Editing a minibinder against a Paenibacillus BsuPI domain protein

The starting design is a 76-residue minibinder that lays one of its strands along a loop of the target, an intracellular proteinase inhibitor BsuPI domain-containing protein from Paenibacillus. All structures and outcomes here are computed rather than measured, reflecting how a prediction rates each variant's interface.

Target sequence, possibly one domain of the protein: MVTTFLSTEQHKDYVTLQFGIHNVAGEDLVISYSSQPYDFIVTDEVGKEVYRWSLNKLFTAEVVERTLNNDEKMSYEERWSFQDHEDKQVPRGKYKIEVIFLIHLPELIEPQSPQYLSISSEVSTNIDK

Starting design: SNGDYKVRFEIRFSEDEPPRPLVANVRFKKPKKKFKVEFGDRKVELEFDLKTLTVKATNLNTGEPVSAEFTLTKLR

Predicted structure:
Amino acid sequence: MVTTFLSTEQHKDYVTLQFGIHNVAGEDLVISYSSQPYDFIVTDEVGKEVYRWSLNKLFTAEVVERTLNNDEKMSYEERWSFQDHEDKQVPRGKYKIEVIFLIHLPELIEPQSPQYLSISSEVSTNIDK
Amino acid sequence: SNGDYKVRFEIRFSEDEPPRPLVANVRFKKPKKKFKVEFGDRKVELEFDLKTLTVKATNLNTGEPVSAEFTLTKLR
């Protein structure tokens, strides 16, 4: 079993996202991913996407394998500066941050397509005053 | 809506090397993109224009062109 985690730390002008996966299976797992092991999106209260981390970024699509040892975590850190894709401040309010892990896991093997783990958190831009 | 596109590039440094796949998400509203990517010590600049559907890749170490192709998938 692989679990996910996401914590947010709000600052005046940005929120820090700390997120990853944790192997709690009791055994080592072989996993695979490209140079983009995750993405995250930010949506407003009506479900409109205001920010996507991967937009305008280039990633190599070559897949690498590694062993994720039992009890090992893969952790990542990103920021969202409360801005949309045009570097404009989003309106004050509540936003949903969803992280999707673009990591192929043996326990989620599907014949037709991979399933990815995801996790969401809510943040509010109005608390930084 | 202008829509978002997934672009899959394949670049090839020489005939004896395998193509290297790359992916990006690009918006039609800002169709011109310039990317830099590294393969070990080799640096490549990839110029893409979604409006004209053109791609150009350059080896920044040598100044020589790199073979590049792409395919598009409209996301929204």
């Amino acid at each position: 079993m692989v679990t996910t985690f996401l914590s947010t730390e709000q600052h005046k002008d940005y929120v820090t996202l700390q997120f990853g996966i944790h192997n709690v299976a009791g055994e080592d797992l072989v996993i695979s991913y490209s140079s983009q092991p995750y993405d995250f999106i930010v949506t407003d209260e009506v479900g409109k996407e205001v920010y996507r981390w991967s937009l305008n970024k280039l990633f190599t699509a070559e897949v690498v394998e590694r062993t994720l040892n039992n009890d090992e975590k893969m952790s990542y850190e990103e920021r969202w500066s409360f801005q949309d894709h045009e570097d404009k401040q989003v309106p004050r309010g509540k936003y949903k941050i969803e992280v999707i892990f673009l990591i192929h896991l043996p326990e989620l093997i599907e014949p037709q397509s991979p399933q990815y783990l995801s996790i969401s958190s809510e943040v509010s831009t109005n608390i930084d005053k | 809506s202008n829509g978002d596109y997934k672009v899959r590039f394949e670049i090839r440094f020489s005939e004896d090397e395998p193509p290297r796949p790359l992916v990006a998400n690009v918006r039609f509203k800002k169709p011109k993109k310039k990317f830099k990517v590294e393969f070990g010590d080799r640096k490549v600049e990839l110029e893409f224009d979604l409006k004209t559907l053109t791609v150009k890749a350059t080896n920044l170490n040598t100044g020589e062109p790199v073979s590049a192709e792409f395919t598009l998938t409209k996301l929204r």

On the binder's second strand, P21, V23 and N25 form backbone hydrogen bonds with target A61, F59 and N56, respectively. Binder F9, L22, A24, F35 and V37 gather around target L58, while binder R27 and K29 reach target H85 and E86. Edits always name binder residues, and each design is compared with the baseline, the best design so far.

Q: What does R20K+P21Q do? Binder R20 grazes target E62, and P21 rests against target A61 and E62.

A: The modelled interaction gets weaker, and both edits are dropped. K20 has no steady contact, and Q21 keeps only the backbone bond to target A61. Losing the proline ring's fit may be the cost, but neither edit is tested alone.

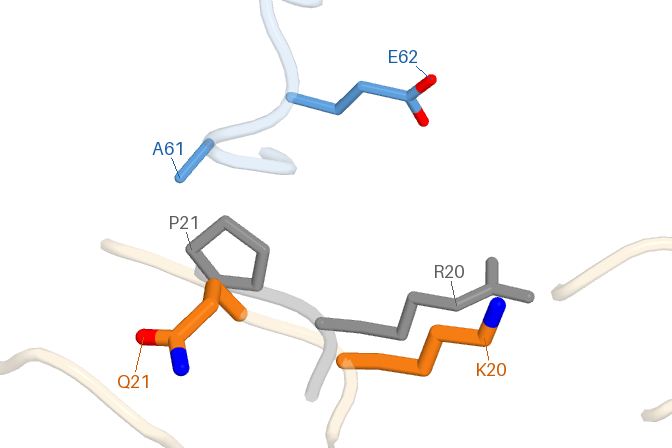
R20K+P21Q beside target A61 and E62, with old side chains in gray, new ones in orange and target residues in blue. Throughout, dashed lines are the polar contacts of just the one model drawn; the text counts only contacts that most of the models share.

Q: How does N25Y fare? Besides its backbone bond, binder N25 hydrogen-bonds to target S54 and touches L55.

A: The prediction is about level, so the baseline stays. Tyrosine hydrogen-bonds to target Q36 and lies against S54, L55 and F59. Salt bridges to target E86 and E49 disappear elsewhere, perhaps offsetting those gains.

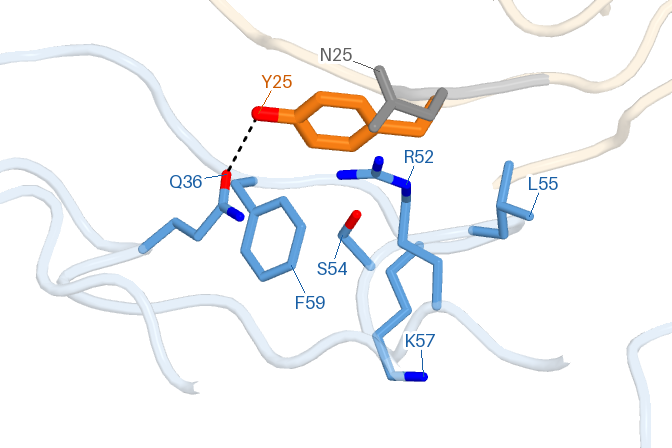
N25Y with target Q36, S54, L55 and F59.

Q: What about V23Y, where the valine lies against target F59?

A: It comes out ahead in the prediction and becomes the baseline. Y23 keeps the backbone bond, touches target Q36, F59 and A61, and hydrogen-bonds to target S34 and Q36. Tyrosine probably suits this mixed patch because its ring covers nonpolar surface while its hydroxyl reaches polar partners.

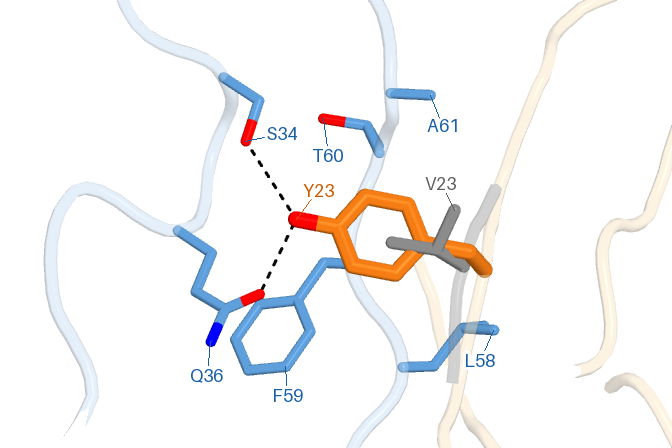
V23Y with target S34, Q36, F59 and A61.

Q: What follows from F35H? This third-strand phenylalanine contacts target K57 and L58.

A: The modelled interaction gets much weaker, and the edit is discarded. The binder can no longer be placed reliably, so its new contacts are unknown. A polar ring may be a poor neighbor for target L58.

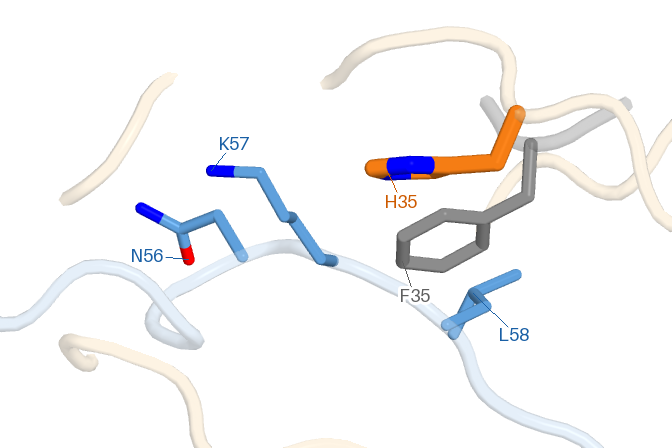
F35H with target N56, K57 and L58.

Q: How does L22V do, on the second strand, where leucine meets target L58 and T60?

A: It falls far behind in the prediction, and leucine stays. Valine touches both residues and target F59 too, but binder Y23 loses its hydrogen bond to target S34. The shorter, beta-branched side chain may shift how the strand sits.

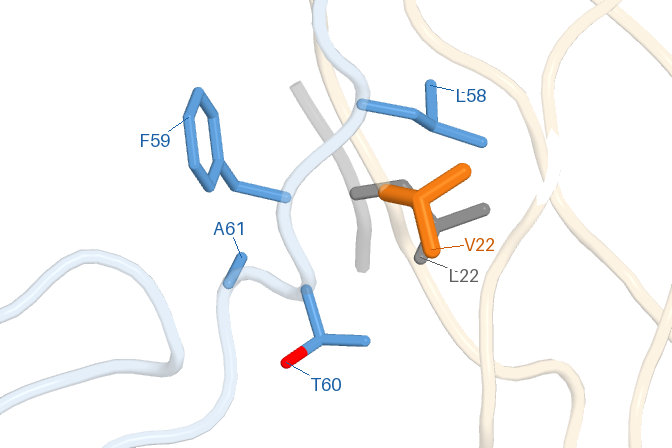
L22V with target L58, F59 and T60.

Q: What happens with F9P, at a first-strand position touching target L58?

A: The modelled interaction gets stronger, and F9P joins V23Y in the baseline. Proline still touches target L58, binder L46 now reaches it too, and binder R27 gains a backbone hydrogen bond to target N56. The smaller residue may let its neighbors settle closer, although proline often disrupts strands.

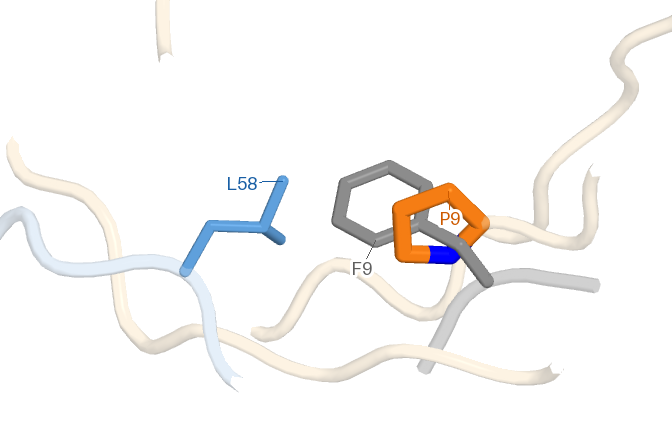
F9P with target L58.

Q: And A24W+V37Y? Binder A24 sits against target L58, while V37, on the third strand, only brushes target T60.

A: The pair comes out far behind in the prediction and is dropped. W24 contacts target N56, K57 and L58, and Y37 hydrogen-bonds to target S35 and the T60 backbone. However, binder K33, F39 and L46 lose contacts, suggesting that the combined bulk displaces existing packing.

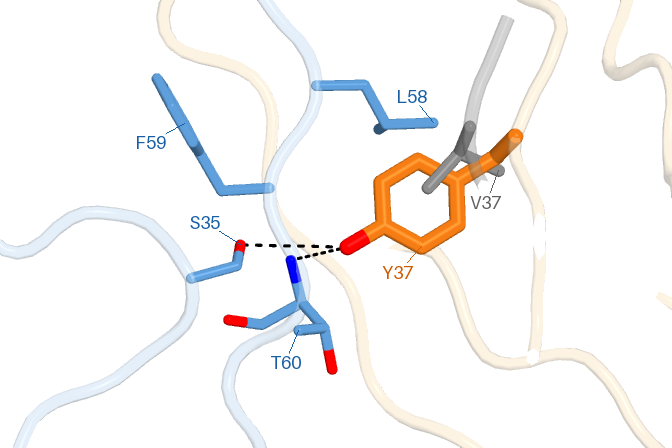
V37Y with target S35, L58, F59 and T60.

Q: What does K29I do to a loop position that touches target E86?

A: The modelled interaction hardly changes, and the baseline stands. Isoleucine finds no steady partner, so the lysine's contact probably contributes little.

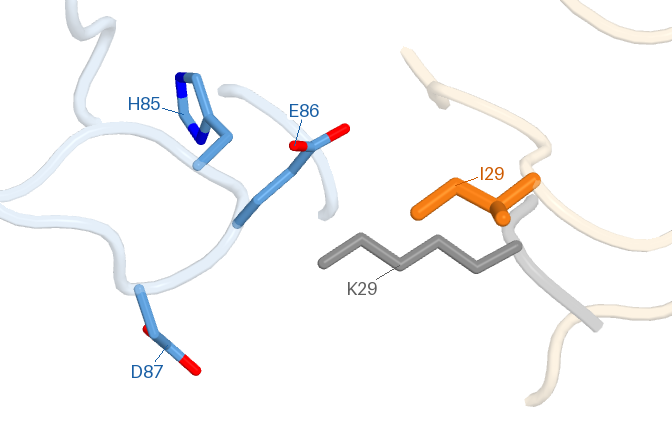
K29I with target H85, E86 and D87.

Q: How does Y23R fare? The tyrosine hydrogen-bonds to target S34 and Q36 and covers F59 and A61.

A: The modelled interaction becomes much weaker, so tyrosine stays. Arginine keeps the bond to target S34 and the backbone pairing, but loses the Q36 bond and the ring's packing. A flexible, charged chain seems a poor substitute for a flat ring here.

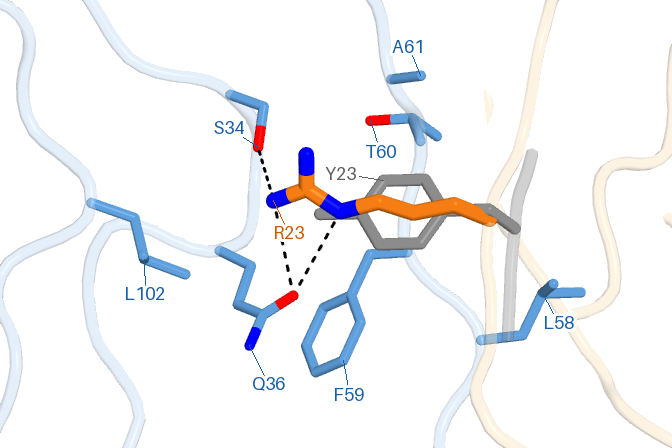
Y23R with target S34, Q36, F59 and A61.

Q: What about N25F? In this baseline, binder N25 makes only its backbone bond with target N56.

A: It comes out roughly even in the prediction and is not kept. Phenylalanine retains that bond and adds contact with target R52 and L55. As with tyrosine here, the backbone appears to matter more than the side chain.

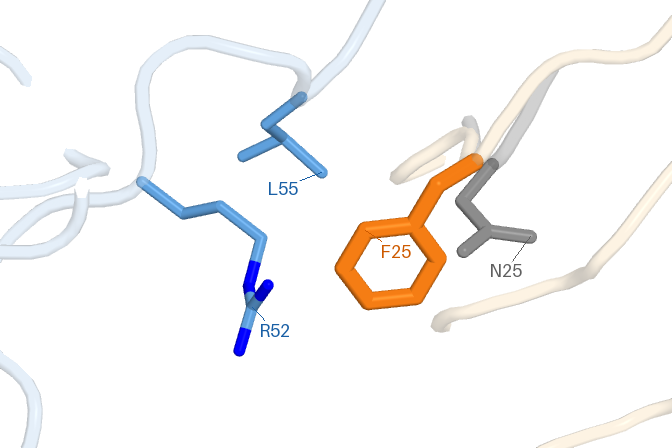
N25F with target R52 and L55.

Q: What comes of R27H+F35D? Binder R27 touches target L55, makes a backbone bond to N56 and forms a salt bridge with E86. Binder F35 lies along target N56, K57 and L58.

A: The design comes out behind in the prediction and is set aside. H27 keeps the backbone bond and touches target L55, H85 and E86, without the salt bridge. D35 touches target L58 and hydrogen-bonds to its backbone. A charge beside that leucine may be costly, though the edits cannot be separated.

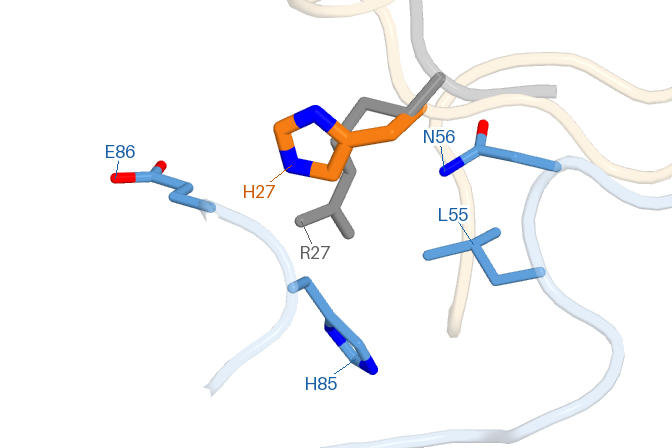
R27H with target L55, N56, H85 and E86.

Q: How does K29H do, replacing the loop lysine that rests on target E86?

A: The prediction is essentially unchanged, as is the baseline. Histidine hydrogen-bonds to target E86, but competition from water may leave such a bond worth little.

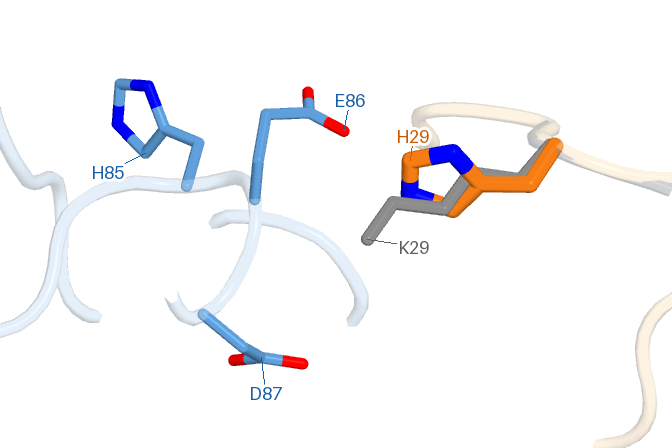
K29H with target H85, E86 and D87.

Q: And K33R, where the third-strand lysine leans on target N56?

A: The modelled interaction holds about steady, and lysine is retained. Arginine makes the same contact, as might be expected of another long, positive side chain.

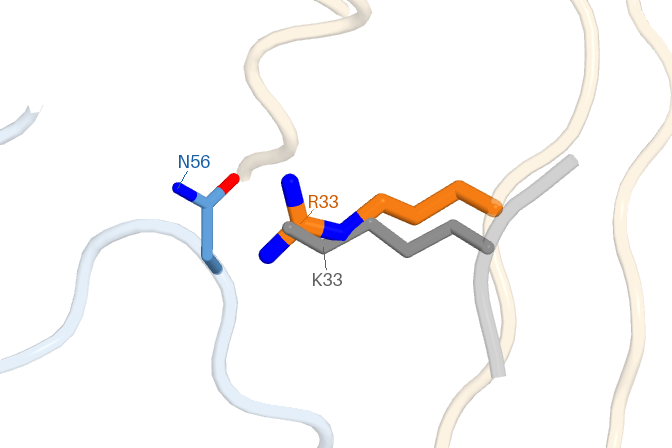
K33R with target N56.

Q: What does R27F+K33R do? Binder R27 engages target L55, N56 and E86, and binder K33 touches target N56.

A: It lands far behind in the prediction, and neither edit is kept. F27 touches target L55 and H85 but lacks the backbone bond and salt bridge, while R33 adds a hydrogen bond to target N56. Since K33R alone changes little, R27F is the likelier cause.

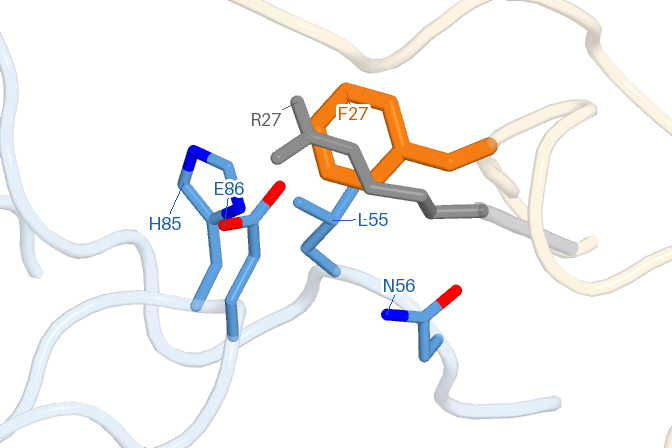
R27F with target L55, N56, H85 and E86.

Q: What happens with Y23V, which restores the starting residue where tyrosine contacts target S34, Q36, F59 and A61?

A: The modelled interaction gets weaker, and the baseline holds. Valine keeps only the backbone bond to target F59, supporting the idea that the tyrosine side chain itself contributes.

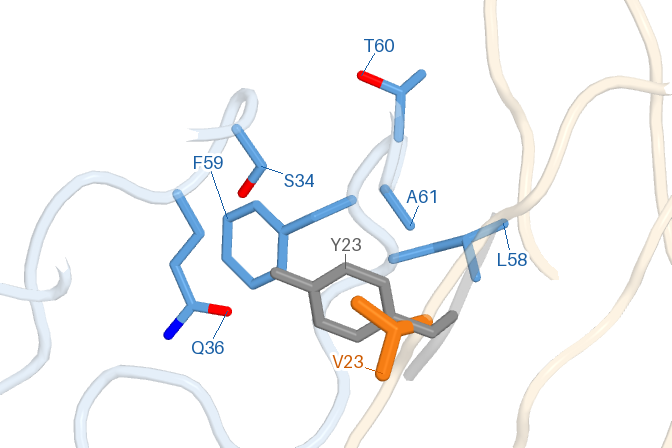
Y23V with target S34, Q36, F59 and A61.

Q: How does L22H+L46A fare? Binder L22 meets target L58, F59 and T60, and L46, on the binder's fourth strand, touches target L58.

A: The prediction puts it far behind, so both leucines stay. H22 touches the same residues, while A46 loses steady contact. Added polarity and lost coverage around target L58 could each be responsible.

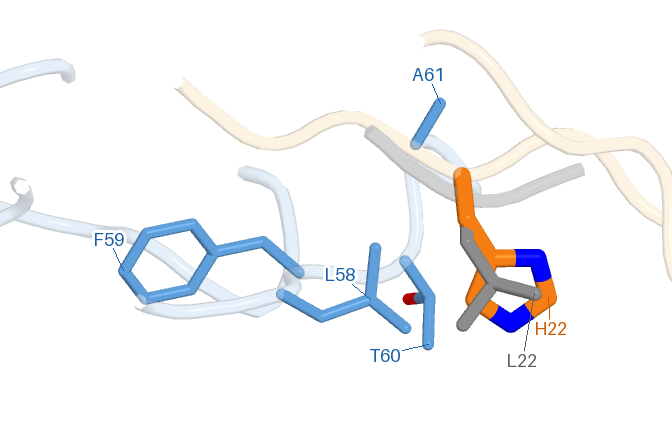
L22H with target L58, F59 and T60.

Q: What about F35L+F39Y, both on the third strand? Binder F35 contacts target N56, K57 and L58, and binder F39 rests on target T60.

A: The modelled interaction gets stronger, and both edits enter the baseline. L35 stays against target N56 and L58, while Y39 keeps target T60 and adds a hydrogen bond to E62. Leucine plausibly preserves the nonpolar lining as the new hydroxyl finds a partner, but neither edit can be credited alone.

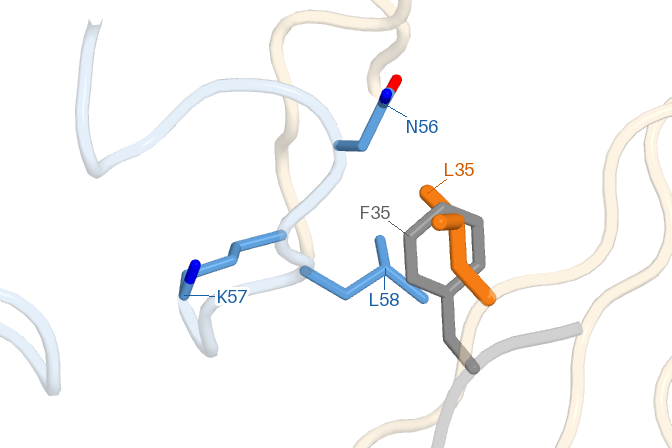
F35L with target N56, K57 and L58.

Q: What does Y23V do in this baseline, where the tyrosine also touches target T60?

A: It comes out behind in the prediction and is dropped. Valine again retains only the backbone bond to target F59, so the third-strand edits do not appear to make this tyrosine dispensable.

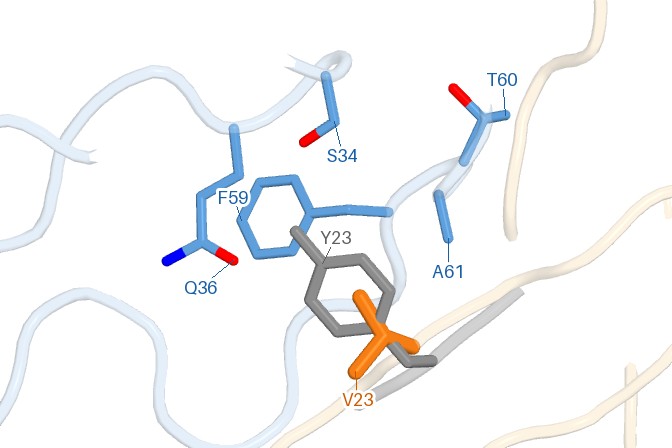
Y23V with target S34, Q36, F59, T60 and A61.

Q: How does A24F do, where the second-strand alanine sits against target L58?

A: The modelled interaction gets much weaker, and alanine stays. No reliable placement of the binder emerges, so contacts cannot explain the result. Together with the design containing A24W, it suggests there is little room here for a large ring.

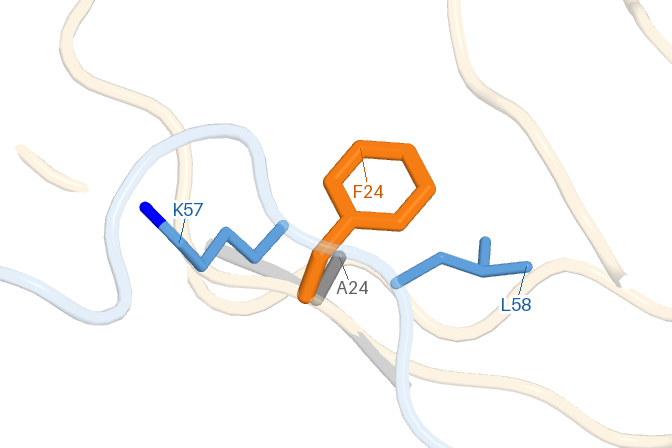
A24F with target K57 and L58.

The best design overall carries F9P+V23Y+F35L+F39Y. It comes out far ahead of the start in the prediction, and its interface is modelled with confidence.

Final design: SNGDYKVRPEIRFSEDEPPRPLYANVRFKKPKKKLKVEYGDRKVELEFDLKTLTVKATNLNTGEPVSAEFTLTKLR

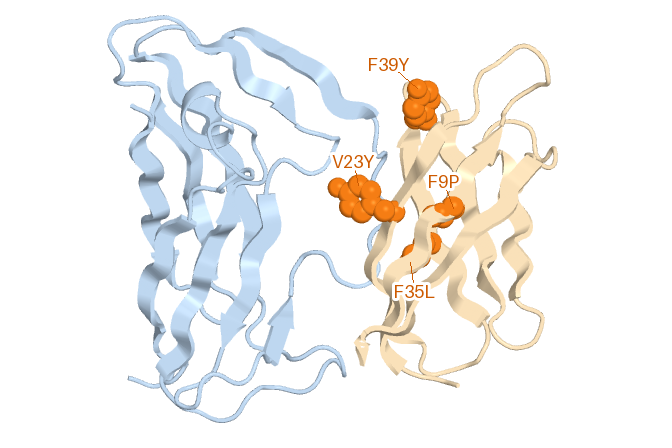
The whole final complex, with the target in pale blue, the binder in pale orange and side chains that differ from the start as orange spheres.

The predictions favor a binder strand that pairs with the target loop from N56 to A61, through backbone bonds at binder positions 21, 23, 25 and 27. They also favor a nonpolar pocket around target L58, built from binder P9, L22, A24, L35, V37 and L46. Beside it, tyrosine at binder position 23 combines packing with hydrogen bonds to target S34 and Q36. Tyrosine at 39 reaches target E62, though its benefit is seen only together with F35L. Binder P21 and R27 seem worth keeping, while positions 25, 29 and 33 tolerate the edits tried without gaining from them.

On the binder, the predictions argue against large rings at 24, valine at 22, valine or arginine at 23, and polar or charged side chains in the pocket, with some of that evidence coming from paired edits. Added contacts alone do not ensure a stronger modelled interaction: what this target appears to want is a close nonpolar fit around its L58, with the backbone pairing intact.